Side-chain replacements in a nanobody directed against an alphaproteobacterial cupin

The site on this cupin from Alphaproteobacteria posed a problem of mixed chemistry: its strands and loops placed acidic and basic side chains beside nonpolar ones, and covering a charged group is costly unless a polar partner replaces the displaced water. All structures and binding outcomes described here were computed, not measured.

Target sequence: MESLNRRSALVLGVALAPAIGLPQPAAAASMYGPDAGKEILPGIRQVDLGKWPINIATYKTAVATDYVFAPGSGFPDEAMKNDMICQIMEGEIWVKQGDKAYTAKAGHVFACAKDTFEEDKNQSNATAVMRVIDLMPA

Starting nanobody, numbered sequentially along the chain: QLQLVESGGGLVQAGGSMRLSCAASGTISLDLVGWHRQAPGKQRELVAKIDGDSTYYDDSVKGRFTISRDNTKNTVYLQMNSLKVEDTAVYYCAAGFKRSSTFSYWGQGTQVTVSS

Backbone model:
């Protein structure tokens, strides 16, 4: 009787302890809801932000895109099509560029040169968002 | 995992036409899609691609082949007209991402045989 109550009380205690006497925190708002963008890989959605002419050195066009990474999602190691400026807008992304790898946190800005290889993974349990600005010669 | 499945290949006489289809699994939308081919004893070569709003054709197929896509069916097509014996190859559907200059996903291929 007491051992059964201890097992049940442990389960009930864990289930009830967060709810009893403490306010539940509001769920954190993500930049994007579940229907935003188009899925391009399992767990990665592409949100097109726009395209406009620029006149900066040899660059003629800027294209802005947000990639929304579900937990556990990532891009494979692949060559970049354009020179890019990237920023982590939400969460964190593990980034590998050649032999260097690190976890980029929200606010972090980095660059990718055309034809260099990059791999990206959301190794966290939360959604991450990476903004990419492609700098295009045409 | 993204899967690409080609269909529509087979035997056709020279001068004939054939349409290849490539279905992508799920509701996944792709900005970079293309067709490659590999003839016996040759290296795989890019035939045609759609990259966002841009379209590319190899010089050997310009004016004869047309790549297209139907986003509502998540399907890519290759319309092949005025076929030549030299077009005989295994044709592969391929896909990649907006950010990438490379194709990361490949179908198993479909044989196209053009007889004289």
């Amino acid at each position: 009787m007491e051992s059964l109550n201890r097992r049940s009380a442990l389960v009930l205690g864990v289930a009830l302890a967060p709810a009893i006497g403490l306010p539940q925190p509001a769920a954190a708002a993500s930049m994007y809801g579940p229907d935003a963008g188009k899925e391009i890989l399992p767990g990665i959605r592409q949100v097109d932000l726009g395209k406009w002419p620029i006149n900066i050195a040899t660059y003629k066009t800027a294209v802005a895109t947000d990639y929304v990474f579900a937990p556990g999602s990532g891009f494979p190691d692949e060559a970049m099509k354009n020179d890019m400026i990237c920023q982590i807008m939400e969460g964190e992304i593990w980034v590998k560029q050649g032999d260097k790898a690190y976890t980029a946190k929200a606010g972090h800005v980095f660059a990718c040169a055309k034809d260099t290889f990059e791999e990206d993974k959301n190794q966290s349990n939360a959604t991450a968002v990476m903004r990419v600005i492609d700098l295009m010669p045409a | 995992q993204l899967q690409l499945v080609e269909s529509g290949g087979g035997l056709v006489q020279a001068g004939g036409s054939m349409r290849l289809s490539c279905a992508a699994s799920g509701t996944i939308s792709l900005d970079l899609v293309g067709w490659h081919r590999q003839a016996p004893g040759k290296q795989r070569e890019l035939v045609a691609k759609i990259d966002g709003d841009s379209t590319y054709y190899d010089d050997s197929v310009k004016g004869r082949f047309t790549i297209s896509r139907d986003n509502t069916k998540n399907t890519v097509y290759l319309q092949m007209n005025s076929l030549k014996v030299e077009d005989t190859a295994v044709y592969y559907c391929a896909a990649g991402f907006k950010r990438s200059s490379t194709f990361s996903y490949w179908g198993q291929g479909t044989q196209v045989t053009v007889s004289s």

In the starting model, the binder's CDR1 loop lay along target residues Lys38 to Pro42, and Asp51 in CDR2 paired with target Lys81. In CDR3, Phe97 covered a nonpolar patch, Lys98 paired with target Asp48, and Arg99 with target Glu78, Glu118 and Asp120. Each design was made from, and compared with, the best one so far, termed the baseline.

The replacement p.Ser104Asn in CDR3 was predicted to disfavor binding and was dropped. Serine had hydrogen-bonded to target Glu78. Asparagine can also donate hydrogen bonds, but this design could not be placed reliably, so the cause remained unclear.

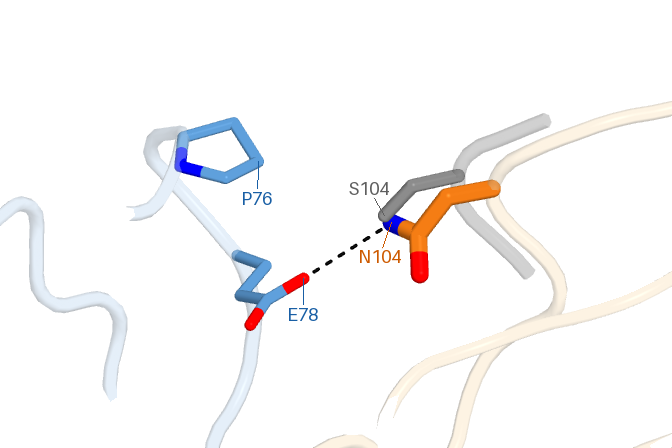
Binder p.Ser104Asn near target Pro76 and Glu78, with the old side chain gray, the new one orange and target residues blue. Only one of the repeated predictions is pictured each time, with dashes for its possible hydrogen bonds; a bond that most other predictions lack is treated as absent in the text.

Relative to the baseline, p.Phe97Ile in CDR3 gave a better predicted binder and was kept. Phenylalanine had rested against target Ile40, Leu41, Phe75, Pro76 and Glu78. Isoleucine retained all but Pro76, whose backbone now accepted a hydrogen bond from binder Arg99. The smaller, branched side chain may have covered the patch while letting the loop settle.

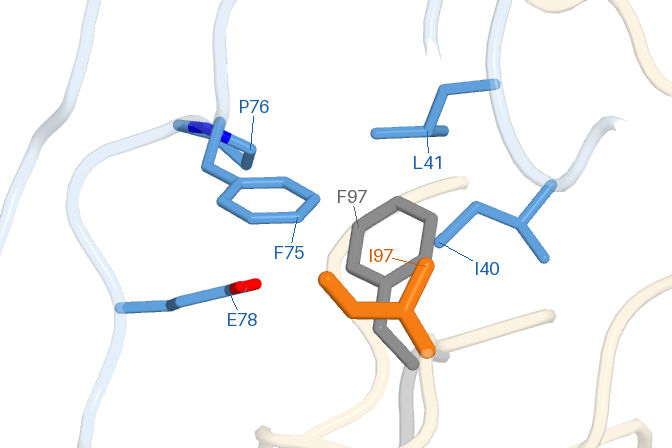
Binder p.Phe97Ile with target Ile40, Leu41, Phe75, Pro76 and Glu78.

The expected effect on affinity of p.Arg99Lys with p.Thr102Gln, both in CDR3, was strongly detrimental, and the baseline stood. Besides forming its salt bridges, Arg99 had lain against target Phe75 and Met80 and bonded to the target backbone, whereas Thr102 only grazed target Glu78 and Ala79. No dependable pose emerged. Lysine keeps the charge but lacks arginine's flat, multiply bonding head, a plausible cause that was not tested alone.

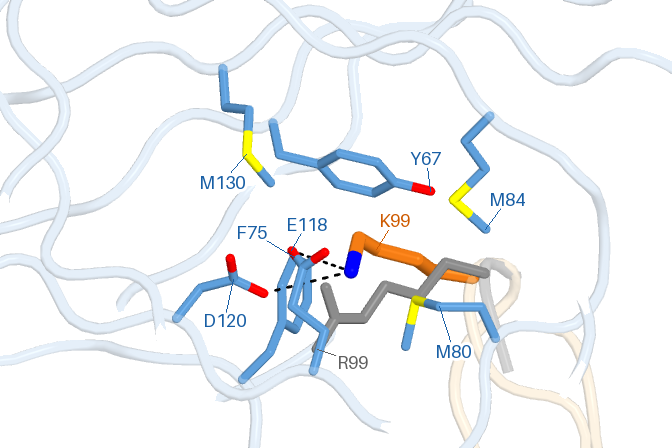
Binder p.Arg99Lys among target residues including Phe75, Met80, Glu118 and Asp120.

Within CDR1, p.Ile28Tyr with p.Leu30Arg disfavored modelled binding, and neither was kept. Ile28 had nestled against target Glu39 to Pro42, but tyrosine merely brushed Ile40. Binder Leu30 had scarcely reached that residue, and arginine found no stable partner. The salt bridge from binder Asp31 to target Lys38 vanished, as did some CDR3 contacts, suggesting a wider disturbance.

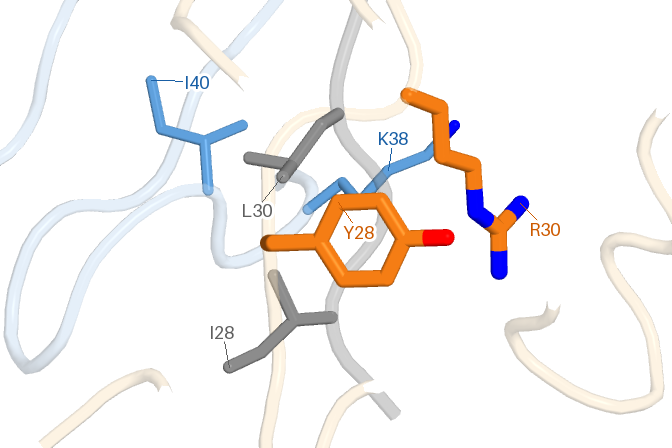
Binder p.Ile28Tyr and p.Leu30Arg near target Lys38 and Ile40, with the old binder overlaid on the new pose.

Compared with the baseline, p.Ser29Ala in CDR1 with p.Tyr105Val in CDR3 made a poorer predicted binder, which was discarded. Ser29 had shared a main-chain hydrogen bond with target Glu39, and Tyr105 had leaned on target Leu41. The new complex was too uncertain to explain the loss.

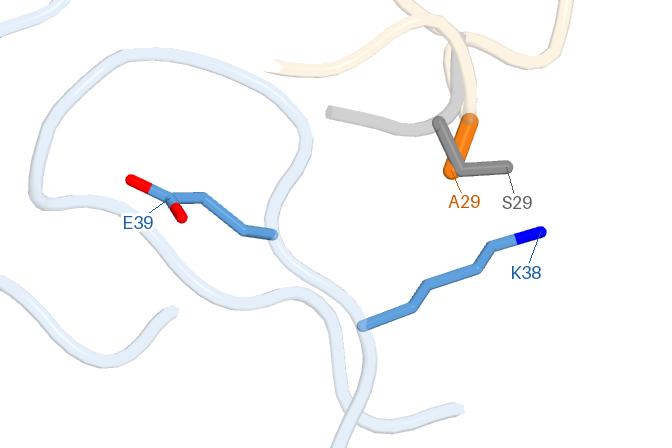
Binder p.Ser29Ala beside target Lys38 and Glu39.

For p.Thr102Val with p.Tyr105Pro in CDR3, the computed effect on affinity was severely detrimental, and both were dropped. The light contacts of Thr102 and the packing of Tyr105 on target Leu41 could not be followed into a reliable model. Valine removes a hydroxyl, while proline constrains the backbone and removes its amide hydrogen, so either might have unsettled the loop.

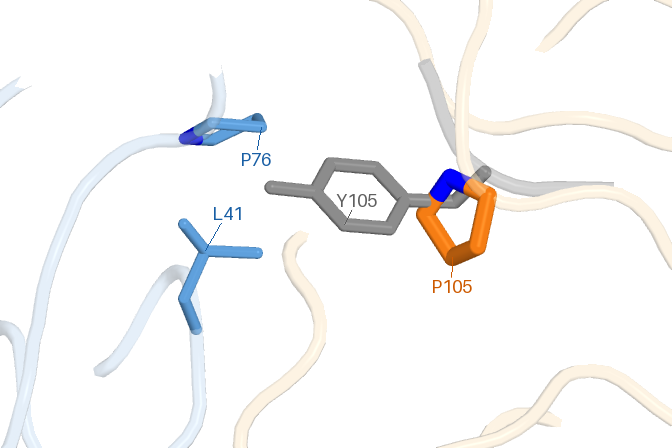
Binder p.Tyr105Pro, overlaid on the earlier design's pose, near target Leu41 and Pro76.

Combining p.Ser29Asp in CDR1 with p.Thr102His in CDR3 was predicted to disfavor binding, leaving the baseline unchanged. Asp29 exchanged the main-chain bond to target Glu39 for a salt bridge to target Lys38, and His102 met target Ala79. However, binder Asp31 lost its own bridge to that lysine, and Ile28 withdrew from target Glu39 and Pro42. The new charge pair apparently just displaced an existing one.

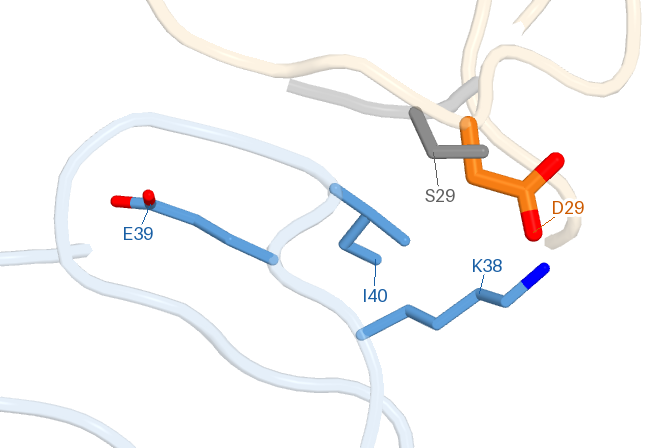
Binder p.Ser29Asp with target Lys38, Glu39 and Ile40.

Against the same baseline, p.Ser29Gly with p.Tyr105Trp yielded a weaker modelled binder and was set aside. Tryptophan kept the contact with target Leu41 and reached Pro76, but binder Arg99 lost its bond to that proline. Glycine lost the main-chain bond to target Glu39, perhaps through added flexibility.

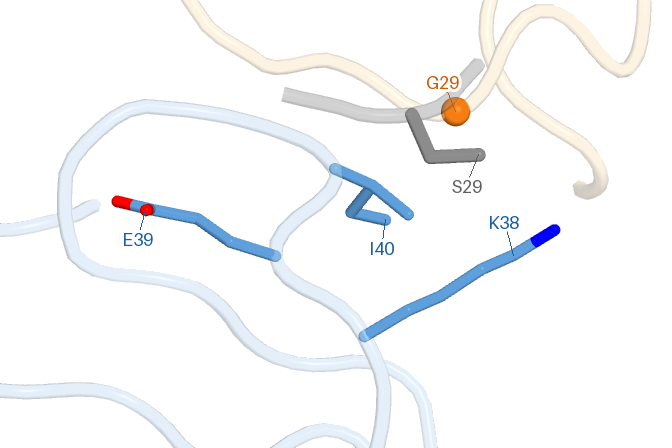
Binder p.Ser29Gly with target Lys38, Glu39 and Ile40.

The expected effect of p.Thr102His with p.Ser104His in CDR3 was beneficial, and this design became the baseline. His102 pressed against target Glu78, which threonine had only grazed. His104 preserved serine's hydrogen bond to that glutamate and added packing on target Leu41, suggesting that a polar ring suited this boundary between charged and nonpolar surface. Elsewhere, binder Asp53 paired with target Lys51 and binder Tyr105 bonded to the backbone of target Ile40, although Ile28 in CDR1 lost much of its packing. Neither replacement was tested alone.

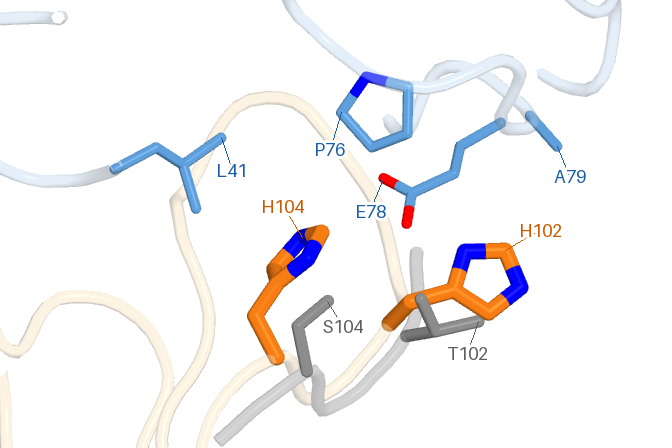
Binder p.Ser104His and p.Thr102His near target Leu41, Pro76, Glu78 and Ala79, with the old binder overlaid on the new pose.

Introducing p.Asp53Asn in CDR2 with p.His102Gln in CDR3 disfavored predicted binding, and neither was retained. Glutamine lay against target Glu78 as histidine had, whereas neutral Asn53 gave up the salt bridge to target Lys51. The lost charge pair seemed the likelier cause.

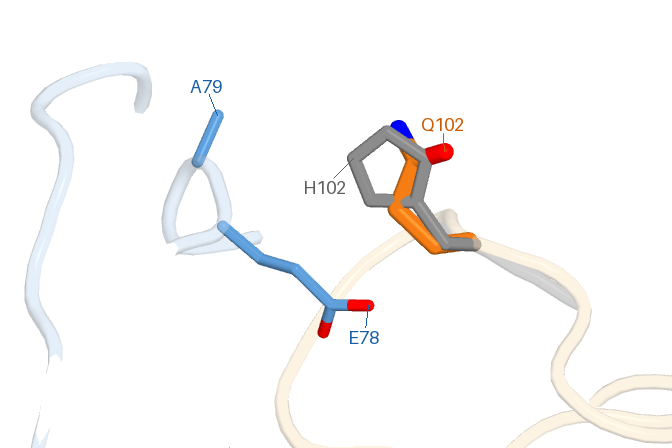
Binder p.His102Gln beside target Glu78 and Ala79.

Relative to the baseline, p.Lys98Gly with p.His104Thr in CDR3 made a far poorer predicted binder, which was rejected. Lys98 had paired with target Asp48 and both bonded to and packed against Thr65, while glycine only skimmed target Lys81. Thr104 still bonded to target Glu78 but traded Leu41 for Pro76. Binder Asp53 also lost its salt bridge. Removing the long, charged lysine probably contributed substantially.

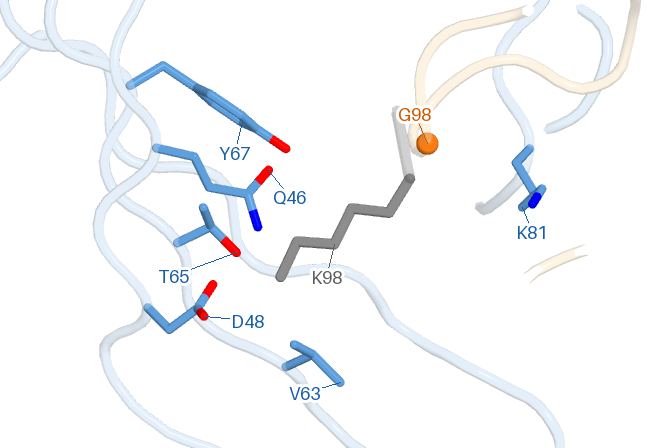
Binder p.Lys98Gly among target residues including Gln46, Asp48, Thr65 and Lys81.

For p.Ser100Ile with p.Tyr105Arg in CDR3, the modelled effect on affinity was strongly detrimental, and the baseline was retained. Ile100 contacted target Pro76 and Glu78 but could not replace serine's hydrogen bond to the glutamate, and binder His104 lost its bond there too. Arg105 left target Ile40 and Leu41 for the backbone of Glu39. Covering a carboxylate while removing its donors may have been costly.

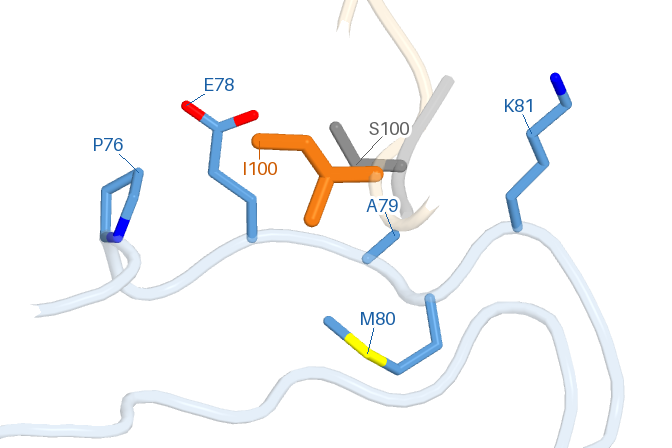
Binder p.Ser100Ile with target Pro76 and Glu78 to Lys81.

Within CDR3, p.His102Thr with p.Tyr105Ile was predicted to favor binding, and both were carried forward. The restored Thr102 kept histidine's packing on target Glu78 and added a hydrogen bond to it. Ile105 surrendered tyrosine's contacts and hardly reached target Ile40, but binder framework residue Leu2 now settled on target Glu39, Leu41 and Pro42. The smaller side chain may have made room for it, although the two replacements' contributions were not separated.

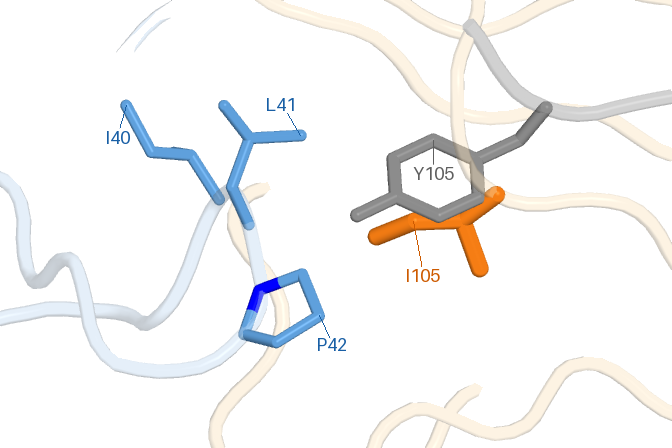
Binder p.Tyr105Ile near target Ile40, Leu41 and Pro42.

Compared with this baseline, p.Asp51Gly in CDR2 with p.His104Asn in CDR3 gave a much poorer predicted binder and was dropped. Asp51 had paired with target Lys81, and His104 had spanned target Leu41 and Glu78. Losing the charge or the ring could have mattered, but no trustworthy pose was available to show how.

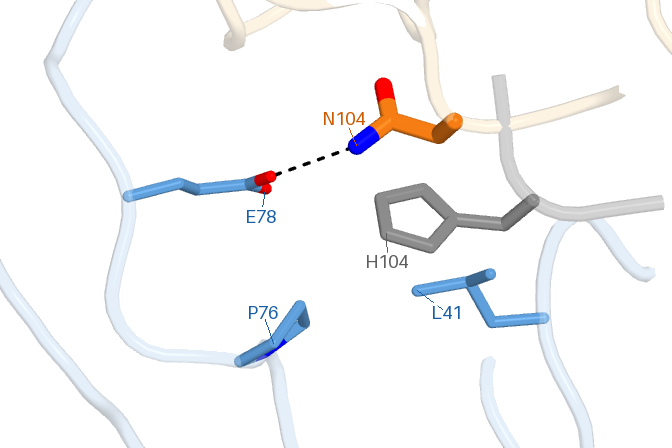
Binder p.His104Asn with target Leu41, Pro76 and Glu78.

The computed effect of p.Ser29Tyr in CDR1 with p.His104Arg in CDR3 was strongly detrimental, and neither was adopted. Tyr29 lay against target Lys38 without the main-chain bond to Glu39. Arg104 formed a salt bridge with target Glu78 but shifted from Leu41 to Pro76, and binder Leu2 lost its packing. The added charge pair apparently could not offset these losses.

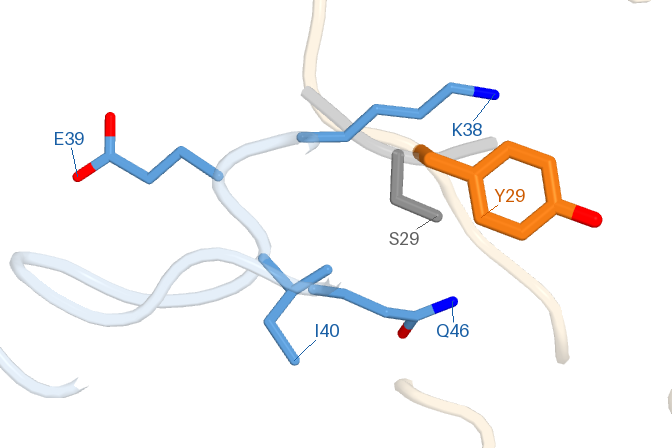
Binder p.Ser29Tyr with target Lys38, Glu39, Ile40 and Gln46.

The best design overall carried p.Phe97Ile, p.Ser104His and p.Tyr105Ile, with position 102 returned to threonine. It was predicted to bind far better than the starting nanobody, with moderate confidence in the modelled interface.

Final sequence: QLQLVESGGGLVQAGGSMRLSCAASGTISLDLVGWHRQAPGKQRELVAKIDGDSTYYDDSVKGRFTISRDNTKNTVYLQMNSLKVEDTAVYYCAAGIKRSSTFHIWGQGTQVTVSS

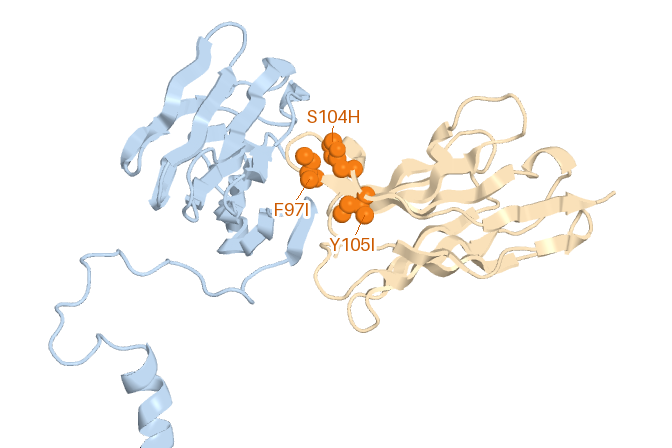
The final complex, with the target pale blue, the binder pale orange and side chains that differ from the start as orange spheres.

The predictions favored a binder that answered the target's scattered charges: Asp51 and Asp53 for target Lys81 and Lys51, Lys98 for target Asp48, and Arg99 for target Glu118 and Asp120. Around target Glu78 they favored the hydrogen-bond donors Ser100, Thr102 and His104. The nonpolar patch around target Leu41 was best served by binder Ile97, the His104 ring and Leu2, with isoleucine at 105, while Ser29 maintained main-chain pairing with target Glu39. Although most evidence came from paired replacements, the predictions argued against removing those charges, shortening Arg99 to lysine, replacing Ser29, or placing asparagine at 104, a nonpolar side chain at 100 or proline at 105, and against gaining a salt bridge at the expense of established contacts.